# Side-chain substitutions in a nanobody against a bacterial GNAT family acetyltransferase

The target was a bacterial GNAT family acetyltransferase.

Target sequence: MKIRPFQLPDQKSVVDLWIKCGLVVSHNNPILDIERKMMVNPEWFLVGEIDGDVIATCMAGFEGHRGWINYLAVRPDLQGHGFGKMIMERVEVMLKAVGCPKINLQIRSTNQIVISFYESLGYRQDPVVSMGKRLIPDNPCPDEQGGAPEPLASV

Starting nanobody (VHH), numbered sequentially rather than by an antibody scheme: EVQLVESGGRLVRTGGSLRLSCAASGDTFSISIMGWFRQAPGKEREVVAEILSLSGSTWHADFVKGRFTISRDNAKNTVYLQMNSLKPEDTAVYYCAAQTYYNYRSGYDHWGQGTQVTVSS

Predicted structure:
Amino acid sequence: MKIRPFQLPDQKSVVDLWIKCGLVVSHNNPILDIERKMMVNPEWFLVGEIDGDVIATCMAGFEGHRGWINYLAVRPDLQGHGFGKMIMERVEVMLKAVGCPKINLQIRSTNQIVISFYESLGYRQDPVVSMGKRLIPDNPCPDEQGGAPEPLASV
Amino acid sequence: EVQLVESGGRLVRTGGSLRLSCAASGDTFSISIMGWFRQAPGKEREVVAEILSLSGSTWHADFVKGRFTISRDNAKNTVYLQMNSLKPEDTAVYYCAAQTYYNYRSGYDHWGQGTQVTVSS
Repeated sequence: MKIRPFQLPDQKSVVDLWIKCGLVVSHNNPILDIERKMMVNPEWFLVGEIDGDVIATCMAGFEGHRGWINYLAVRPDLQGHGFGKMIMERVEVMLKAVGCPKINLQIRSTNQIVISFYESLGYRQDPVVSMGKRLIPDNPCPDEQGGAPEPLASV
Repeated sequence: EVQLVESGGRLVRTGGSLRLSCAASGDTFSISIMGWFRQAPGKEREVVAEILSLSGSTWHADFVKGRFTISRDNAKNTVYLQMNSLKPEDTAVYYCAAQTYYNYRSGYDHWGQGTQVTVSS
């Protein structure tokens, strides 16, 4: 797998991958998420490709205190083959090089597959509560309430 | 609905310059990305350059790198392609295209009619 920064021609393939991984839900717009990331350290928005096909992604960030991981995805038919590990190892090298001391991320509490994946890479659960507040709605059309929990990674 | 109208295609000599324009109208606030594509006779359509609406980040294909530049004028809802050091192999119909935030599953789904660029030796 070749790991490189995202480029604009990748956008359709990346959005298609995220849809297949269940990472696109009613309250987020993946194109807006890409647009925002392109304004903030776009060199840490990585894709993994095989034979020109995008098969993995990772959005990495460093807000000055902690590193953050969003949109970690591996194409469903290629999961369990170490590609998630390969892209995470690249992200860790890149963030460490800029002095990032610790990487944080969020996992749905019911997603044991993703929990086990990150634990296998040396991540540990912190004894904290995660809290969020929506500041700007992404989609103008209201979506139905009470949808299934959004996965935050698919590996 | 978004409409796109290209202009500026003409005959130019090898080594010459040309600027293409793409005027967007209609629901222009919904545009997320615009691009220039080209298609030579008997060849597949290929992406030349792209620009994001919010960040203004650009991308250019390797075969035009250093020669072509995509830019925008948000006040006019217009995207440009500045074409320098033109070669005979740049001869094609050039298309402007756009994607909207709401059609993220469809990719580029708004296209102009195309403008012919011919580069003579």

All structures and effects on binding were computed, not measured.

## CDR2 and the middle of CDR3

In round 1, changing the nanobody's Leu54 to His and Tyr104 to Gln was predicted to hurt binding severely. In the starting design, Leu54 of CDR2 lay against target Glu35 and hydrogen-bonded to it through the backbone, while Tyr104 of CDR3 covered target Val15, Ile19, Val24, Asn29, Pro30 and Ile31. A polar amide is probably a poor substitute for a ring on this mostly nonpolar patch. However, the variant could not be placed reliably on the target, and either substitution could have been responsible.

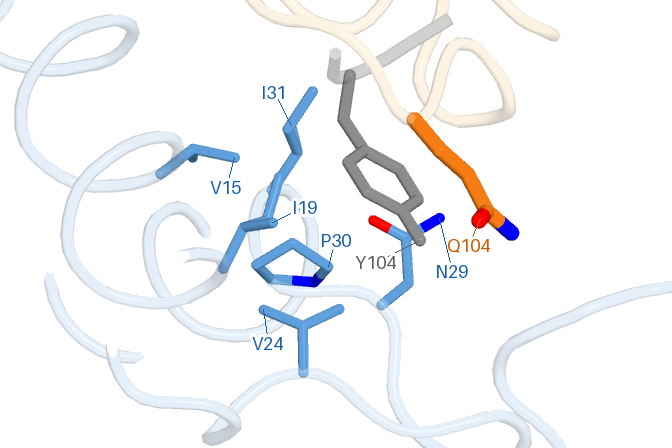
Tyr104 to Gln, overlaid on the earlier design's pose near target Val15, Ile19, Val24, Asn29, Pro30 and Ile31, with the old side chain gray, the new one orange and target residues blue. The close-ups each come from a single predicted structure, whose polar contacts are dashed; the text follows the consensus of the predictions, so the two can differ.

As a result of Leu52 to Tyr and Gly107 to Gln in round 2, predicted affinity decreased relative to the starting design. Leu52 had sat among target Leu8, Glu35 and Met38, whereas Gly107 only grazed target Lys12. Both substitutions added bulk, and a tyrosine may not have fitted the space that leucine filled. Without a dependable model of the complex, this explanation remained tentative.

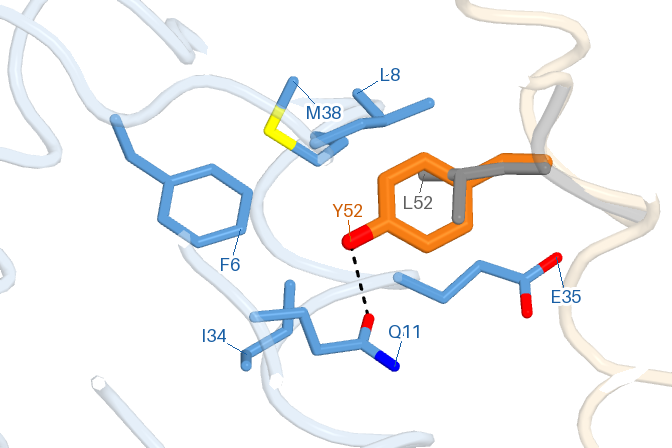
Leu52 to Tyr, with target Phe6, Leu8, Gln11, Ile34, Glu35 and Met38.

In round 3, modelled binding with Arg105 to Lys held about level. The lysine kept the arginine's contact with target Ile19 and added packing against target Asp143, a salt bridge to Glu144 and a backbone hydrogen bond to Lys12. These additions brought no clear benefit, perhaps because exposed polar groups interact almost as well with water as with each other. Arg105 was retained.

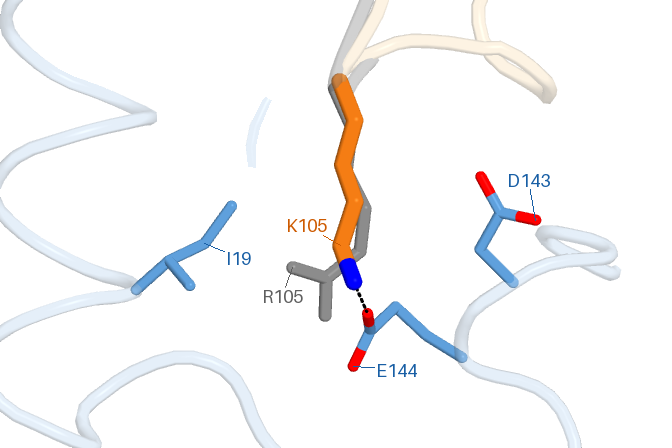
Arg105 to Lys, with target Ile19, Asp143 and Glu144.

For predicted binding to the target, Leu54 to His with Tyr104 to His in round 4 was very harmful. No reliable pose emerged, so the fate of the contacts with target Glu35 and the patch around Ile31 was unknown. Histidine is aromatic but smaller and more polar than tyrosine, and may have covered that patch poorly. Because rounds 1 and 4 shared Leu54 to His, that substitution could also have explained both losses.

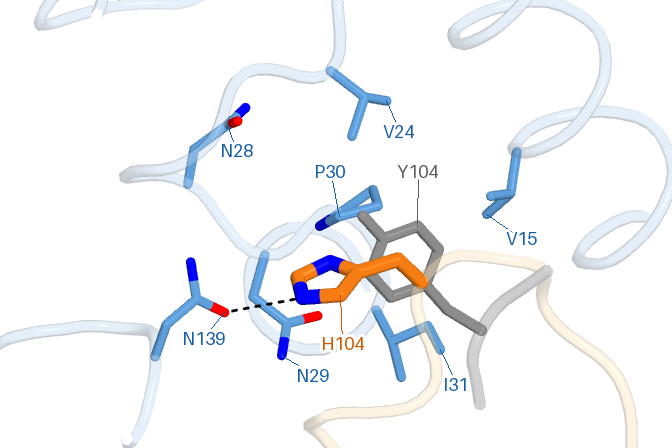
Tyr104 to His, with target residues including Val15, Val24, Asn29, Pro30 and Ile31.

## The CDR2 serines and the CDR3 tyrosines

In round 5, predicted affinity for the Ser57 to Ile variant went up. The serine had only skimmed target Leu8 and Met38, but the isoleucine packed against Met38 and Met39. Elsewhere, binder Val47 gained a contact with target Pro9, Ser55 gained a backbone hydrogen bond to target Glu35, and Tyr104 lost its contact with target Val15. The improvement from this single substitution plausibly came from covering the flexible, hydrophobic methionines with a larger nonpolar side chain. The variant became the best design so far.

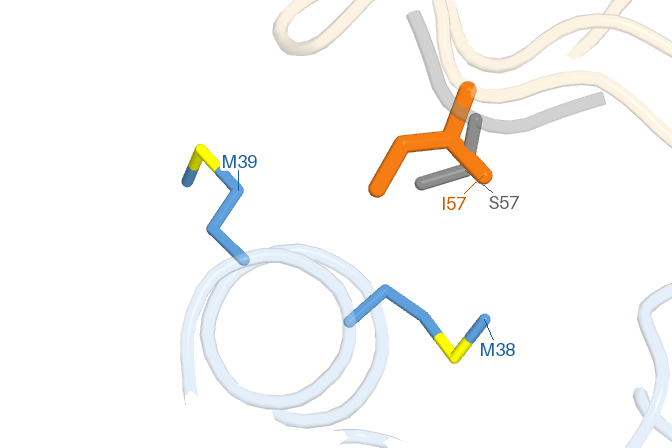
Ser57 to Ile, with target Met38 and Met39.

In round 6, the combination of Ser55 to Val and Tyr104 to Leu was predicted to hurt binding greatly. Ser55 had touched target Met39 as well as bonding to Glu35, and Tyr104 had rested on target Val24, Asn29, Pro30 and Ile31. The variant's placement was too uncertain to assign new contacts. A branched valine may have strained the CDR2 turn, or leucine, although hydrophobic, may have lacked the reach of the ring. Neither was kept.

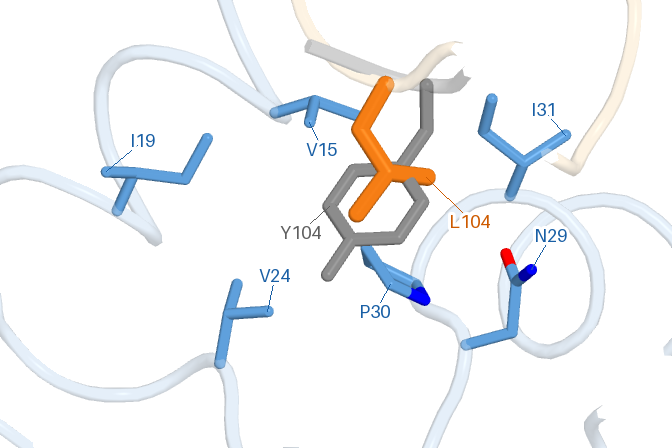
Tyr104 to Leu, with target Val15, Ile19, Val24, Asn29, Pro30 and Ile31.

## Around target Gln11 and Lys12

With Tyr102 to Thr and Gly107 to Ile in round 7, computed affinity decreased sharply, and the pair was discarded. Position 102 had no persistent contact with the target in either the best design so far or the variant. Ile107 packed against target Lys12, which the glycine had hardly reached. The contacts therefore did not explain the loss, although either original residue might have supported the shape of CDR3.

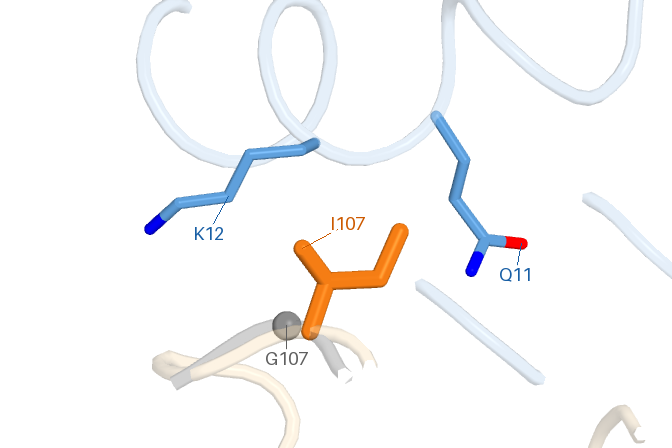
Gly107 to Ile, with target Gln11 and Lys12.

In round 8, predicted binding with Ile33 to Ser and Gln99 to Tyr improved greatly. Gln99 had hydrogen-bonded to target Gln11 and touched Ile31, whereas the tyrosine packed against both. In CDR1, position 33 gave up its packing on target Leu8 for a faint contact with Gln11, and binder Glu50 lost a contact with target Pro9. The ring may have filled the interface more fully while the smaller serine made room for it, but the two effects were not separated. Both substitutions were carried forward with Ile57.

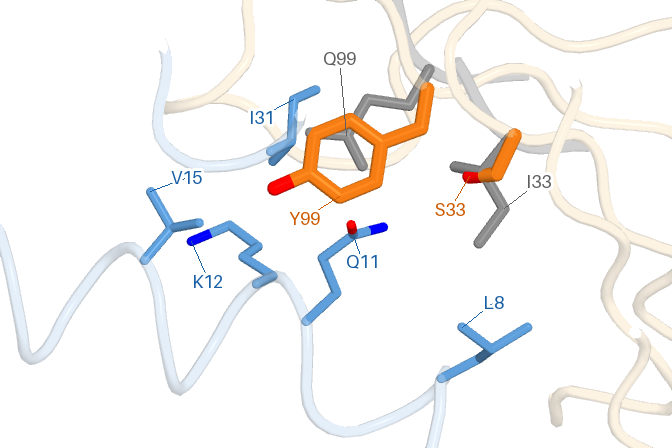
Gln99 to Tyr and Ile33 to Ser, with target Leu8, Gln11, Lys12, Val15 and Ile31.

For modelled binding, Ser106 to Tyr in round 9 was essentially inconsequential. Like the serine, the tyrosine only brushed target Lys12, suggesting that a ring added little where it found no surface to cover. Ser106 stayed.

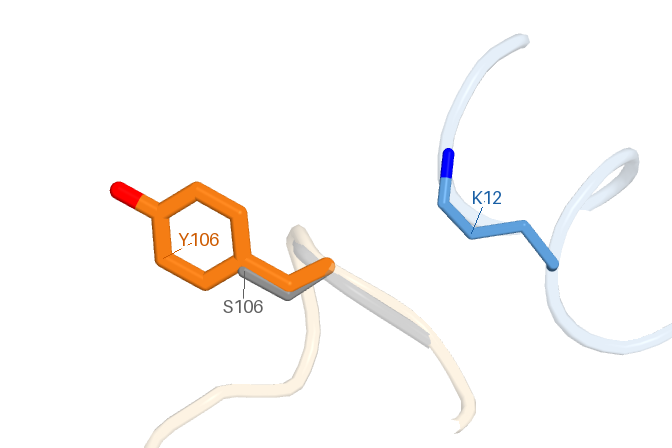
Ser106 to Tyr, with target Lys12.

## Target Leu8 and the stretch from Asn29 to Glu35

In round 10, predicted affinity for the variant carrying Tyr101 to Ile and Tyr104 to Val went down. Ile101 preserved the backbone hydrogen bond to target Asn29 and the packing on Leu32, but lost the tyrosine's contact with target Ile31 and its hydrogen bond to Glu35. Val104 still met target Pro30 and Ile31 and picked up Val15, but no longer reached Val24 or Asn29. Binder Ser33 gained a hydrogen bond to target Gln11. The shorter side chains probably covered too little of this surface, and both tyrosines were retained.

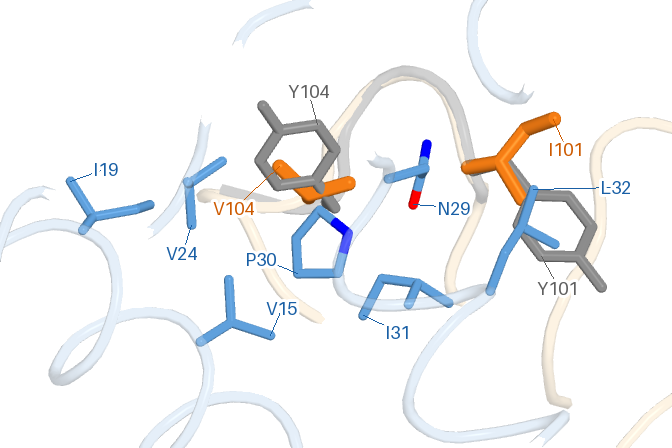
Tyr104 to Val and Tyr101 to Ile, with target Val15, Ile19, Val24, Asn29, Pro30, Ile31 and Leu32.

In round 11, changing Glu50 to Val and Leu54 to Arg was predicted to help binding. Val50 packed on target Leu8 as the glutamate had, but without placing a charge beside that hydrophobic side chain. Arg54 lost the leucine's packing and backbone hydrogen bond with target Glu35, making only glancing contact with that residue and Leu32. Binder Leu52 also lost its packing on target Glu35, while Ser32 and Ser33 gained hydrogen bonds to target Glu35 and Gln11, respectively.

No salt bridge appeared for the arginine. The gain could have reflected the loss of charge at position 50, longer-range attraction from Arg54 or the rearranged hydrogen bonds. Both substitutions entered the best design so far.

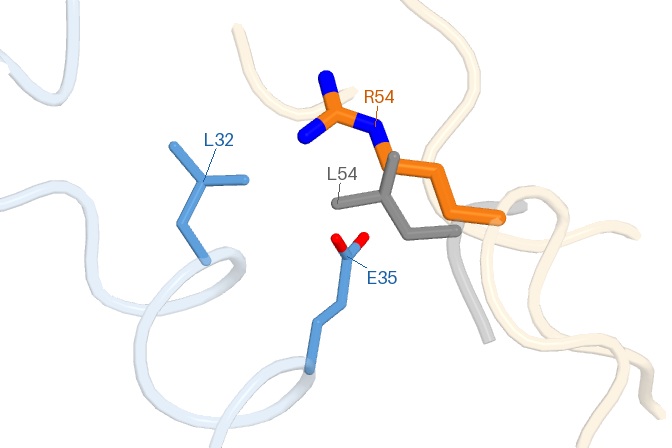
Leu54 to Arg, with target Leu32 and Glu35.

After Ser33 to Leu and Tyr101 to Thr in round 12, computed affinity roughly held. Leu33 traded the serine's hydrogen bond to target Gln11 for packing on Leu8 and Gln11. Thr101 kept the backbone bond to target Asn29 and the contact with Ile31, and also reached Leu32. Binder Tyr102 and Tyr104 gained contacts with target Pro140 and Ile19, respectively. A ring at position 101 thus seemed dispensable in this setting, although opposing effects could have cancelled. The pair was not adopted.

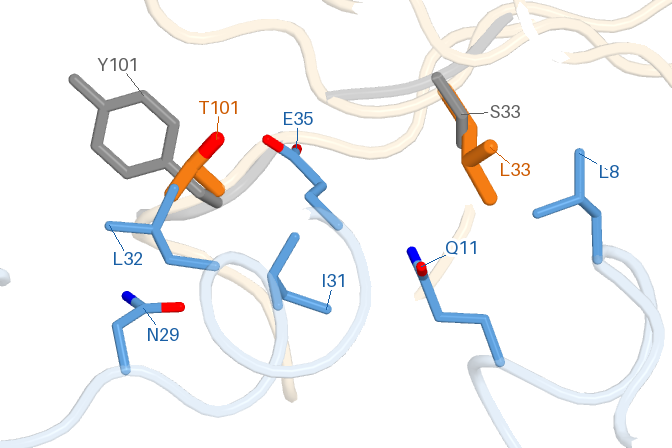
Tyr101 to Thr and Ser33 to Leu, with target Leu8, Gln11, Asn29, Ile31, Leu32 and Glu35.

## The target helices bearing Lys12 and Met38

In round 13, expected binding with Ser106 to Gln held about steady. The glutamine remained at the fringe of target Lys12, as serine and tyrosine had, and binder Tyr104 lost its contact with target Ile31 at no evident cost. Position 106 again appeared tolerant, and the serine was kept.

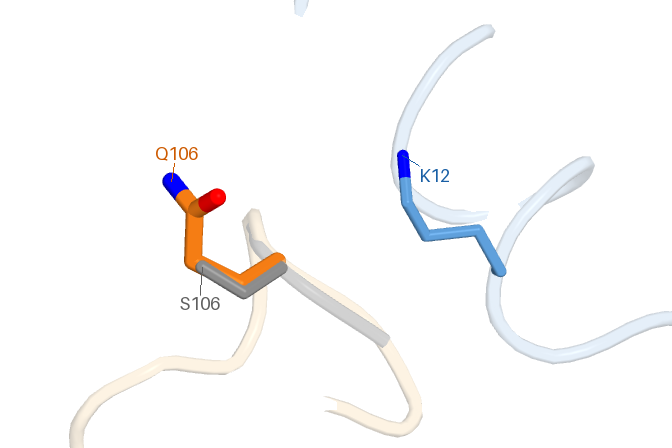
Ser106 to Gln, with target Lys12.

For predicted binding, Tyr108 to Ser in round 14 made little difference and was not carried forward. The tyrosine had made marginal contact with target Gln11, and the serine had no lasting partner. Binder Val50, Leu52 and Arg54 gained packing on target Pro9, Glu35 and Leu32, respectively. Meanwhile, Ser32 and Tyr101 lost their hydrogen bonds to target Glu35 and Asn29, and Ser55 parted from target Met39. These shifts apparently balanced or mattered little.

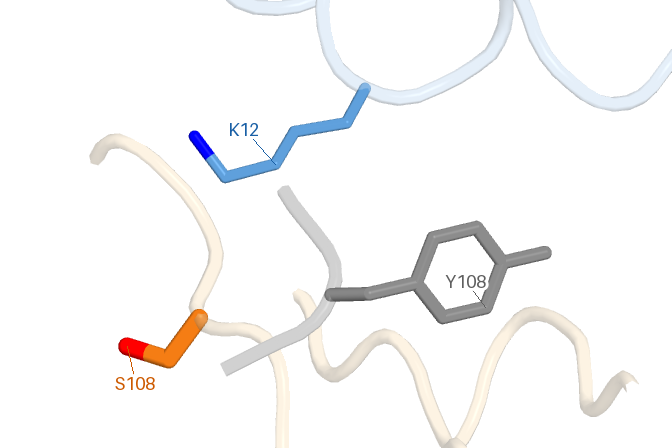
Tyr108 to Ser, with the earlier binder overlaid on the new pose near target Lys12.

In round 15, predicted affinity for the variant with Ile57 to Ser and Tyr99 to Gln went down steeply. Both substitutions restored starting residues. Packing by Ile57 on target Met38 and by Tyr99 on target Gln11, Lys12 and Ile31 gave way to faint contacts at most, and binder Ser32 and Ser33 lost their hydrogen bonds to the target. The result agreed with rounds 5 and 8 in suggesting that larger, less polar side chains suited these sites, although it did not isolate Tyr99. Neither reversion was kept.

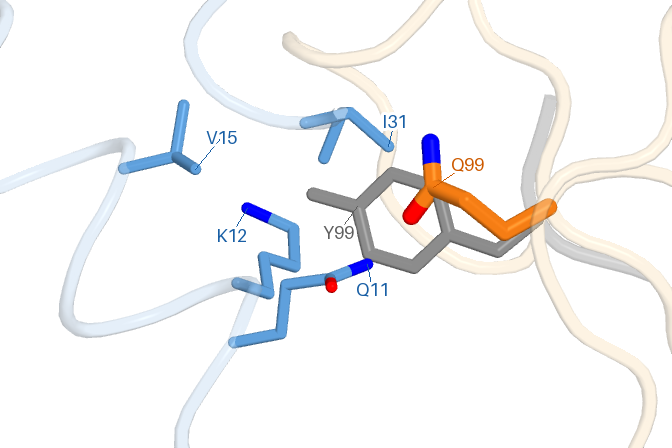
Tyr99 to Gln, with target Gln11, Lys12, Val15 and Ile31.

## The interface as a whole

The best design overall came from round 11 and carried Ile33 to Ser, Glu50 to Val, Leu54 to Arg, Ser57 to Ile and Gln99 to Tyr. Its predicted binding was far better than that of the starting nanobody, and its interface was modelled with confidence.

Final sequence: EVQLVESGGRLVRTGGSLRLSCAASGDTFSISSMGWFRQAPGKEREVVAVILSRSGITWHADFVKGRFTISRDNAKNTVYLQMNSLKPEDTAVYYCAAYTYYNYRSGYDHWGQGTQVTVSS

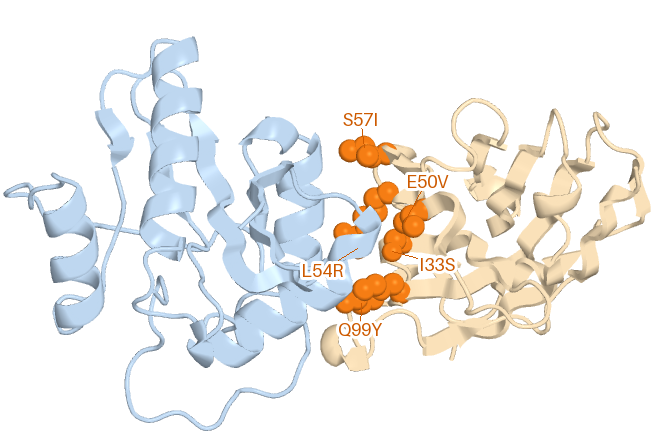
The whole final complex, with the target pale blue, the binder pale orange and side chains that differ from the start shown as orange spheres.

The predictions favored hydrophobic coverage of two target regions. In the first, binder Val47, Val50, Leu52 and Trp59 gathered around target Leu8 and Pro9, while Leu52, Ser55 and Ile57 met target Met38 and Met39. The nonpolar side chain at position 57 was the only gain traced to a single substitution. In the second, around target Ile31, the predictions favored large aromatic residues, with Tyr99 accompanied by a small Ser33 and Tyr104 extending to target Val15, Val24 and Pro30. Hydrogen bonds from Ser32, Ser33 and the backbone at position 101 to target Glu35, Gln11 and Asn29 supplemented this packing.

The predictions disfavored every variant that replaced Tyr104, Leu52, Ser55 or Gly107, although each also carried a second substitution. They were largely indifferent to the changes at peripheral positions 106 and 108 and to an added salt bridge from position 105. On balance, they favored keeping Tyr104 and the small loop residues Ser55 and Gly107, and placing nonpolar or aromatic side chains at positions 50, 57 and 99 in preference to the polar or charged ones found there at the start.